Designing an antibody Fv against an excinuclease ATPase subunit

The target is a gammaproteobacterial protein annotated as an excinuclease ATPase subunit, possibly one domain of it.

Target sequence: MNKLSLATAAALLAASAMQPALARDDKHLLPIQDVLDSADAQGKLGDDVKLHFSTQPQPAIAKTLGGDSSNAKTNAANKSDEEACRWAMLTALMKLQAKARTLGADAVVDIKSNYRNVPFESATEYECHAGAIMAGVSLRATYAKLK

Starting Fv: VH: DVQLQESGPSLVKPSQTLSLTCSVTGDSLSADILSWIRKFPGNRLEYMGYVELTGEKYYNPSLKSRISITRDTSKNQYYLDLNSVTTEDTATYYCANLFDAYWGQGTLVTVSA VL: DIVLTQSPATLSVTPGNSVSLSCRASQSVGDALHWYQQKSHESPRLLIKAANERASGIPSRFSGSGSGTDFTLSINSVETEDFGMYFCQQLQTSGLTFGGGTKLEIK

Structure prediction before any mutation:
Amino acid sequence: MNKLSLATAAALLAASAMQPALARDDKHLLPIQDVLDSADAQGKLGDDVKLHFSTQPQPAIAKTLGGDSSNAKTNAANKSDEEACRWAMLTALMKLQAKARTLGADAVVDIKSNYRNVPFESATEYECHAGAIMAGVSLRATYAKLK
Amino acid sequence: DVQLQESGPSLVKPSQTLSLTCSVTGDSLSADILSWIRKFPGNRLEYMGYVELTGEKYYNPSLKSRISITRDTSKNQYYLDLNSVTTEDTATYYCANLFDAYWGQGTLVTVSA
Amino acid sequence: DIVLTQSPATLSVTPGNSVSLSCRASQSVGDALHWYQQKSHESPRLLIKAANERASGIPSRFSGSGSGTDFTLSINSVETEDFGMYFCQQLQTSGLTFGGGTKLEIK
Repeated sequence: MNKLSLATAAALLAASAMQPALARDDKHLLPIQDVLDSADAQGKLGDDVKLHFSTQPQPAIAKTLGGDSSNAKTNAANKSDEEACRWAMLTALMKLQAKARTLGADAVVDIKSNYRNVPFESATEYECHAGAIMAGVSLRATYAKLK
Repeated sequence: DVQLQESGPSLVKPSQTLSLTCSVTGDSLSADILSWIRKFPGNRLEYMGYVELTGEKYYNPSLKSRISITRDTSKNQYYLDLNSVTTEDTATYYCANLFDAYWGQGTLVTVSA
Repeated sequence: DIVLTQSPATLSVTPGNSVSLSCRASQSVGDALHWYQQKSHESPRLLIKAANERASGIPSRFSGSGSGTDFTLSINSVETEDFGMYFCQQLQTSGLTFGGGTKLEIK
């Protein structure tokens, strides 16, 4: 009885251990300000399009010009997860500013993380997901003209 | 969907500069990271390098004295320049986003006197 | 640079049979390894990402296994459309090197 039970349990555990492992996809909540203050951001984020994150005080809005998503990935090779995430966030913000310019917007407002359509709203942090190959940031925001 | 298409000369003389353009179209404003890859006769693939939207670059050390990868964000185009080519640079050249697995169709460049 | 060695260089198979293709790395790449298929006159097609995840739209007869230095692409019940070149690619370093390829051909 006990020998058969142990052998059966061991065989079942061994079969479970043979299942394919999922690729690493570590969630990080990281400071927005570390991206904005980084040396890498120098000269890449313009002052012509203001960035306002969700739950921060929002500016007076004259007109909204629509919502959007910004998804960005970066090469994670030879980088810490934090470093790769800062590059991915910088890229996502640069894409929002570029689109805002084409629409004639002077601000991107209500910026929030939106990984797999699950919003994360924070005045101070963004959500990044990092693996061995790449790190990614997903944002959602609204383009606006300010008063 | 993102679409990538290579363009440029199909024939280049030895000692000249090989210059190719990758045009990015689709529902993205620009590619996040763009790589150049080449396939030699005999089916060997060589990774040449990348540029990210931020300007961050990597060049294969075997090519770094001869290669330049640049971009023009206003045109959503990426460029490969390979200096001082020889017949050994004859290959099919691809641009690709290897992280989202988008590849261009490839363009054959022959280096011949 | 990380060198990826693929074997065999050529693999002849009768459709309906199963095969395994090998990729060995000169140093550990963890699970940072992709498998590509390339048919004549086509661009490479991603089959397996991160050692063992099928890419979107890839048939279940394709599977990947391994980690570190030894990797296998398995094709169960090879179909006539599966003949062509197969490449592994490491993404652990910025070099993003490719293996030399395995040609899968009809026996």

Numbering runs sequentially along each chain, not by an antibody scheme. The target's site centres on a strand, N71 to N75, and a helix face bearing W87, L90, T91, M94 and K95. Around these lie A21 to A23, K44, the A77 to K79 loop, and A132 to M134. All structures and binding effects here are computed, not measured.

At the start, heavy-chain D32 and D100 form salt bridges with target K95 and K73, respectively. CDR-H2 spans the strand and helix, while heavy-chain F99 and light-chain L91 both rest against target I133.

As a variant of the starting design, heavy-chain T54→N is predicted to bind about equally well. In CDR-H2, threonine lies against target K44, W87, T91 and M94. Asparagine keeps W87 and hydrogen-bonds to T91, apparently an even trade of packing for polar contact. Threonine stays.

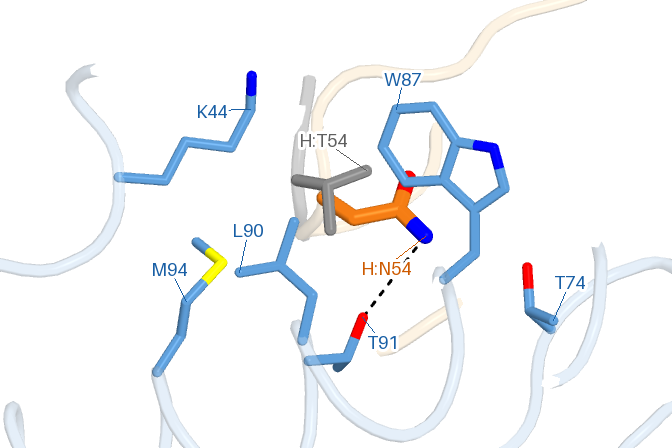
Heavy-chain T54→N near target W87, T91 and M94, with the old side chain gray, the new one orange and the target blue. These views use one predicted model apiece and draw its polar contacts as dashes; only those that persist from model to model count as bonds in the text.

Modelling heavy-chain L29→I suggests poorer binding. This CDR-H1 leucine only grazes target K95, and the mutant cannot be placed reliably, so contacts do not explain the loss. Branching closer to the backbone may disturb the loop. The change is dropped.

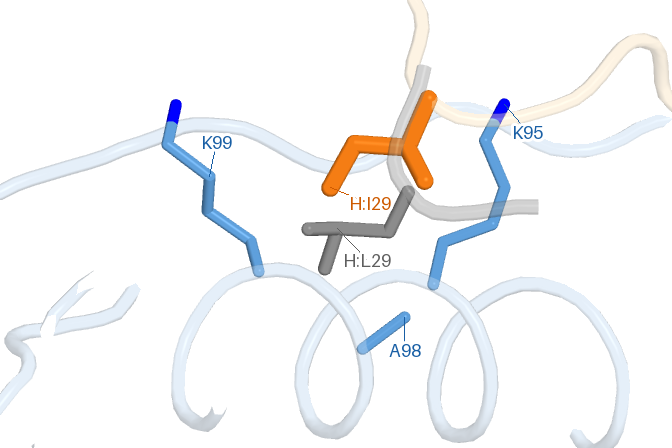
Heavy-chain L29→I with target K95, A98 and K99.

For light-chain Q92→R, the computed verdict is neutral. The CDR-L3 glutamine skims target A77, N78 and A132, whereas arginine makes a backbone-to-backbone hydrogen bond with N78. Such a bond needs no particular side chain, which may be why arginine adds nothing. It is not kept.

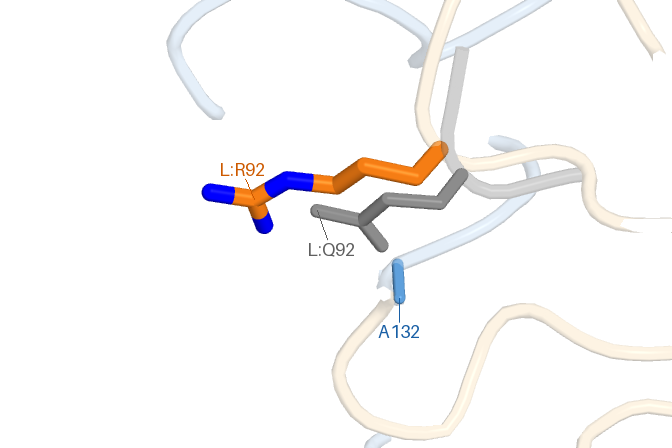
Light-chain Q92→R with target A132.

Relative to the best design so far, light-chain L91→Y weakens the predicted interaction. Leucine in CDR-L3 makes a hydrophobic contact with target I133, while the mutant's position on the target is uncertain. A larger ring with a polar tip may not fit here, and leucine stays.

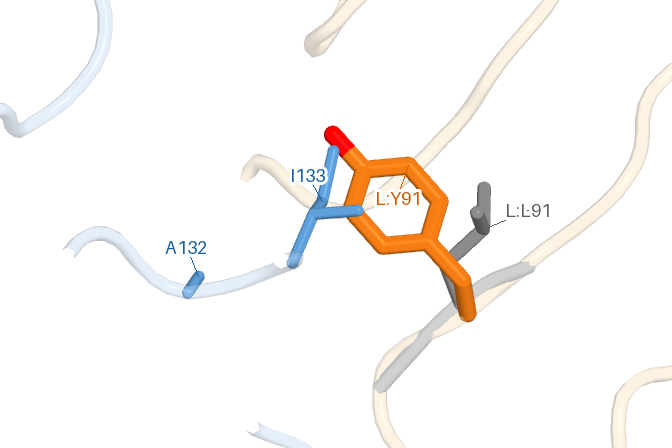
Light-chain L91→Y, laid onto the earlier design's pose, with target A132 and I133.

Bearing heavy-chain T54→I, the Fv is expected to bind with much the same strength. Isoleucine keeps target K44, W87 and M94, exchanges T91 for L90, and hydrogen-bonds to K44 through its backbone. This largely nonpolar patch seems to accept a greasier residue without rewarding it, and the change is set aside.

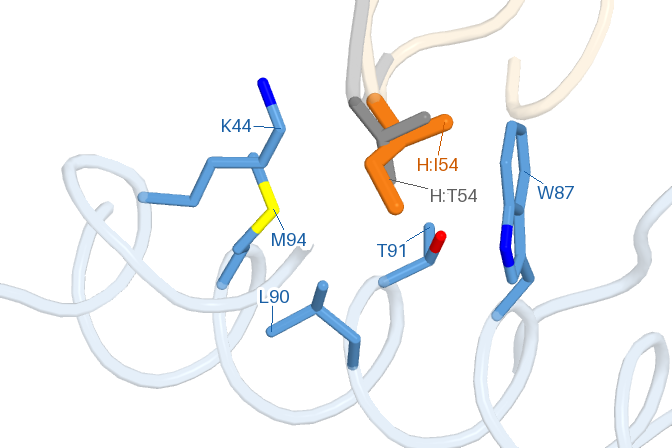
Heavy-chain T54→I with target K44, W87, L90, T91 and M94.

The light-chain L96→F mutant is a stronger predicted binder. Leucine at this CDR-L3 position makes no lasting target contact, but phenylalanine just reaches N75 and A77. Heavy-chain F99 also gains contact with target T74, and light-chain A32 with target I133, so the ring may help by filling space and settling its neighbours. This becomes the best design so far.

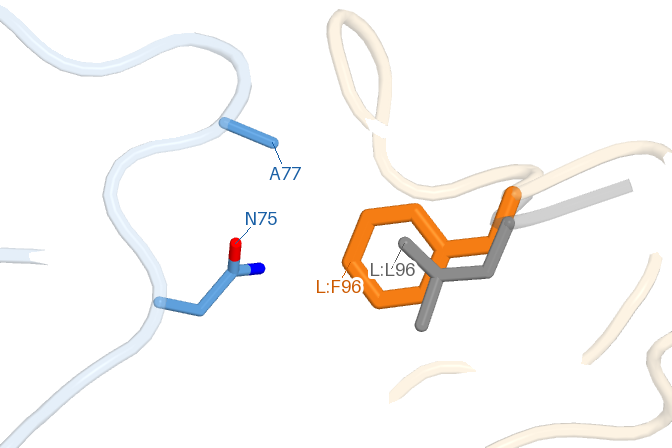
Light-chain L96→F with target N75 and A77.

Modelling light-chain E53→M suggests essentially unchanged binding. The CDR-L2 glutamate brushes target A23, and methionine sits more fully against it. An alanine offers little surface to bury, perhaps too little to matter. Glutamate is retained.

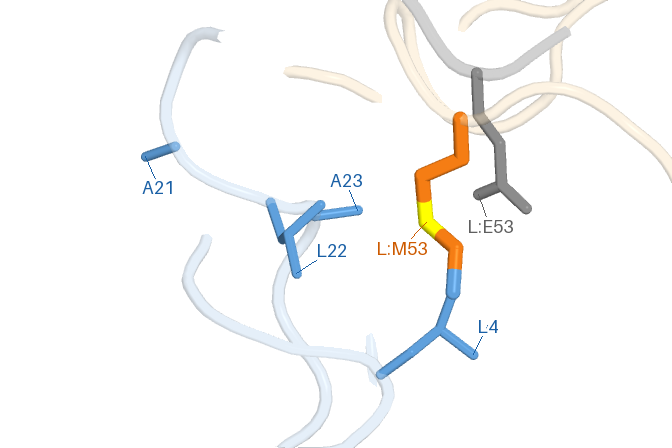
Light-chain E53→M with target A21, L22 and A23.

For heavy-chain Y50→R, the predicted effect on binding is neutral. The CDR-H2 tyrosine hydrogen-bonds to target N75, which arginine hardly reaches. Elsewhere, light-chain A32 loses target I133 while light-chain E53 gains target L22 and A23, so gains and losses may cancel. Tyrosine stays.

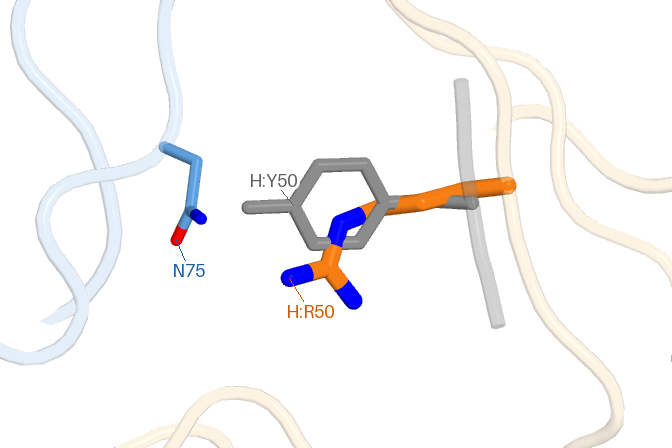
Heavy-chain Y50→R with target N75.

Relative to the best design so far, heavy-chain D32→T makes the modelled interaction far weaker. The CDR-H1 aspartate touches target T91 and forms a salt bridge with K95. The mutant yields no dependable structure of the complex, but neutral threonine cannot replace that charge pair, a likely cause of the loss. The change is rejected.

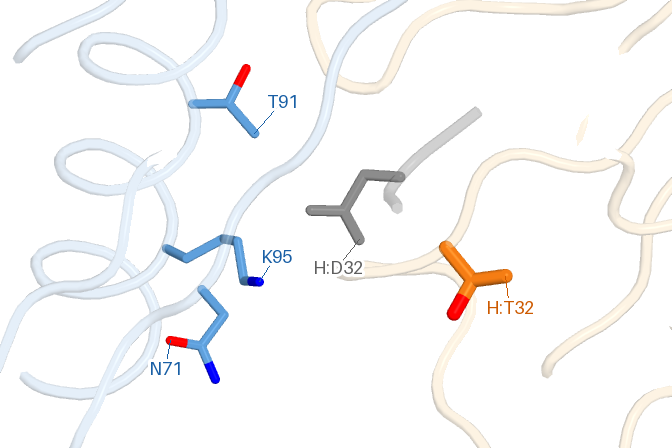
Heavy-chain D32→T with target N71, T91 and K95.

Bearing heavy-chain A101→G, the Fv is predicted to bind about as before. Neither residue at this CDR-H3 position keeps contact with the target, so removing the methyl group plausibly costs nothing at the interface. Alanine remains.

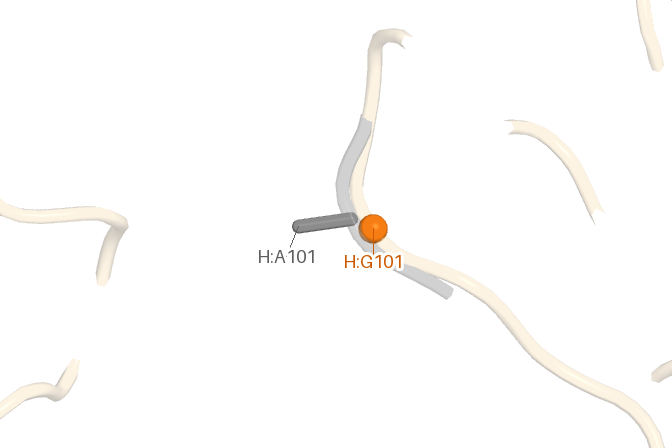
Heavy-chain A101→G, with no target residue close enough to draw.

As a variant of the best design so far, heavy-chain E56→L is a stronger predicted binder. Both CDR-H2 residues lie against target W87, but leucine probably suits the indole ring better than a carboxylate that prefers water. Nearby, heavy-chain Y50 gains packing against target N75, and heavy-chain E52 gains packing against target T74 and a hydrogen bond to the N75 backbone. The change is carried forward.

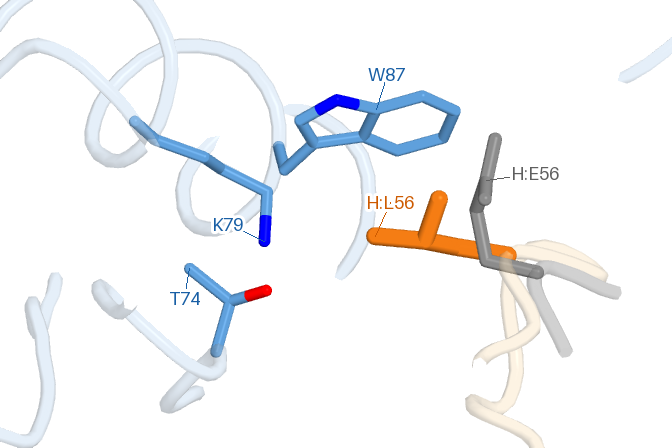
Heavy-chain E56→L with target T74, K79 and W87.

Modelling heavy-chain D32→N + L53→K suggests far poorer binding. Asparagine loses the salt bridge with target K95 and the hydrogen bond to the K73 backbone. In CDR-H2, lysine gives up leucine's packing against target T91 and K95, and may be repelled by the latter. The strand contacts just gained by heavy-chain Y50 and E52 also vanish. The blame cannot be divided, although the result agrees with D32→T in pointing to a need for the negative charge. Neither change is kept.

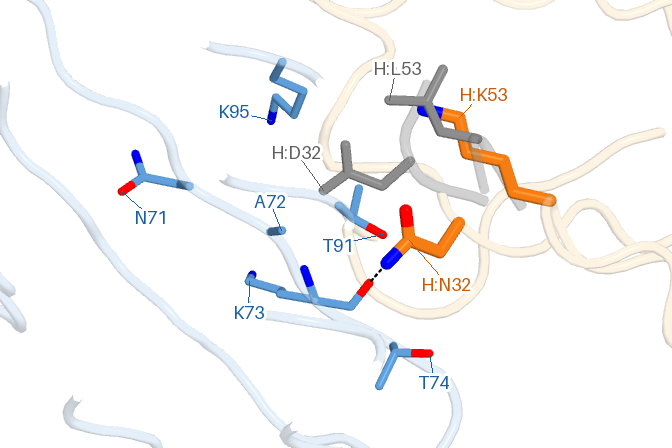
Heavy-chain D32→N + L53→K with target K73, T91 and K95.

For light-chain S94→R, the computed verdict is neutral. The CDR-L3 serine hydrogen-bonds to target N78. Arginine does too, adding a bond from its backbone and packing against A77 and N78. The cost of ordering a long, charged side chain may offset these additions. Serine stays.

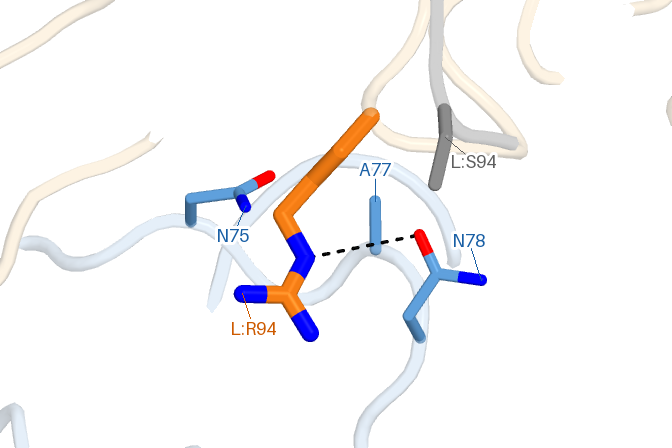
Light-chain S94→R with target N75, A77 and N78.

Relative to the best design so far, heavy-chain T54→N + light-chain S94→L strengthens the predicted interaction. Asparagine again keeps target W87 and trades broader packing for a hydrogen bond to T91. Leucine replaces serine's side-chain bond to target N78 with a backbone one and covers A77 and N78 without adding charge. T54→N was neutral alone, but in an earlier design, so the gain cannot safely be assigned to leucine. Both changes are carried forward.

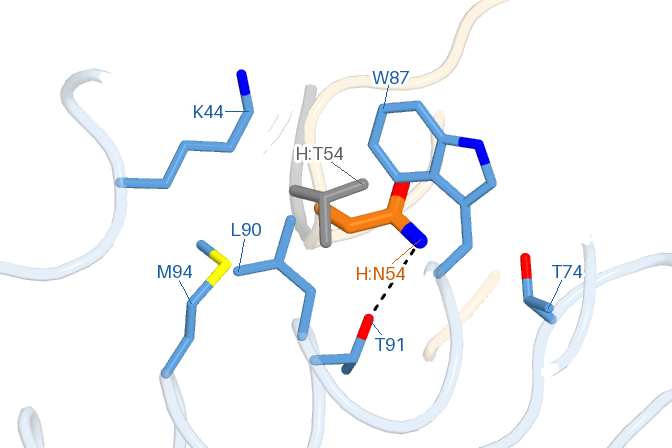
Heavy-chain T54→N with target T74, W87, L90 and T91.

Bearing heavy-chain F99→L + light-chain D31→T, the Fv is expected to bind more strongly. The CDR-H3 leucine keeps target K73, T74, N75 and M134 but releases I133, which light-chain H34 now meets. Heavy-chain N54 gains hydrogen bonds to target T74 and the W87 backbone. In CDR-L1, threonine, like aspartate, only grazes target A132. The smaller leucine may let the Fv seat more closely, or removing a charge may help; the pair does not separate these effects. Both are kept.

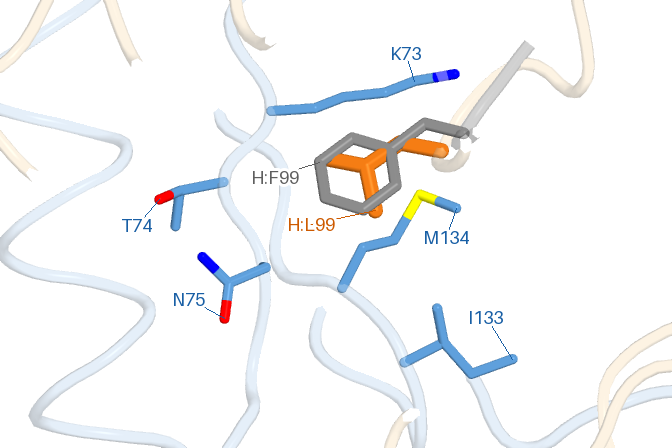
Heavy-chain F99→L with target K73, T74, N75, I133 and M134.

This last mutant is the best overall, with a confidently modelled interface and far better predicted binding than the start. It carries heavy-chain T54→N + E56→L + F99→L and light-chain D31→T + S94→L + L96→F.

Final Fv: VH: DVQLQESGPSLVKPSQTLSLTCSVTGDSLSADILSWIRKFPGNRLEYMGYVELNGLKYYNPSLKSRISITRDTSKNQYYLDLNSVTTEDTATYYCANLLDAYWGQGTLVTVSA VL: DIVLTQSPATLSVTPGNSVSLSCRASQSVGTALHWYQQKSHESPRLLIKAANERASGIPSRFSGSGSGTDFTLSINSVETEDFGMYFCQQLQTLGFTFGGGTKLEIK

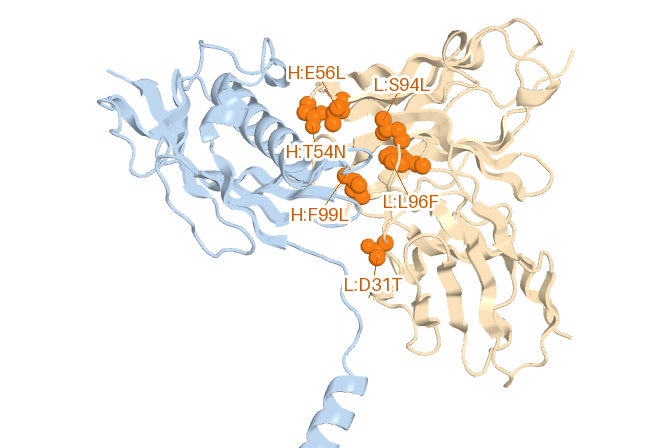
The final complex, with the target pale blue, the binder pale orange and side chains that differ from the start as orange spheres.

The predictions favor a binder that pairs the target's lysines with acids and surrounds those pairs with well-fitted hydrophobic residues. Aspartate at heavy-chain 32, facing target K95, has the strongest support; heavy-chain D100 pairs with target K73 but is untested. Leucine is favored at heavy-chain 56 against target W87 and at light-chain 91 against target I133, as is phenylalanine at light-chain 96 beside target N75 and A77. Leucines at heavy-chain 53 and 99 and light-chain 94 extend this packing, though their support comes only from paired changes. Polar heavy-chain Y50, E52 and N54 supply hydrogen bonds around target T74, N75 and T91, with some latitude at positions 50 and 54.

The predictions argue against neutralizing heavy-chain D32, whether alone or with a lysine at heavy-chain 53, and against tyrosine at light-chain 91 or isoleucine at heavy-chain 29. They show no benefit from arginine at light-chain 92 or 94 or methionine at light-chain 53, even though each adds contact with the target's loops.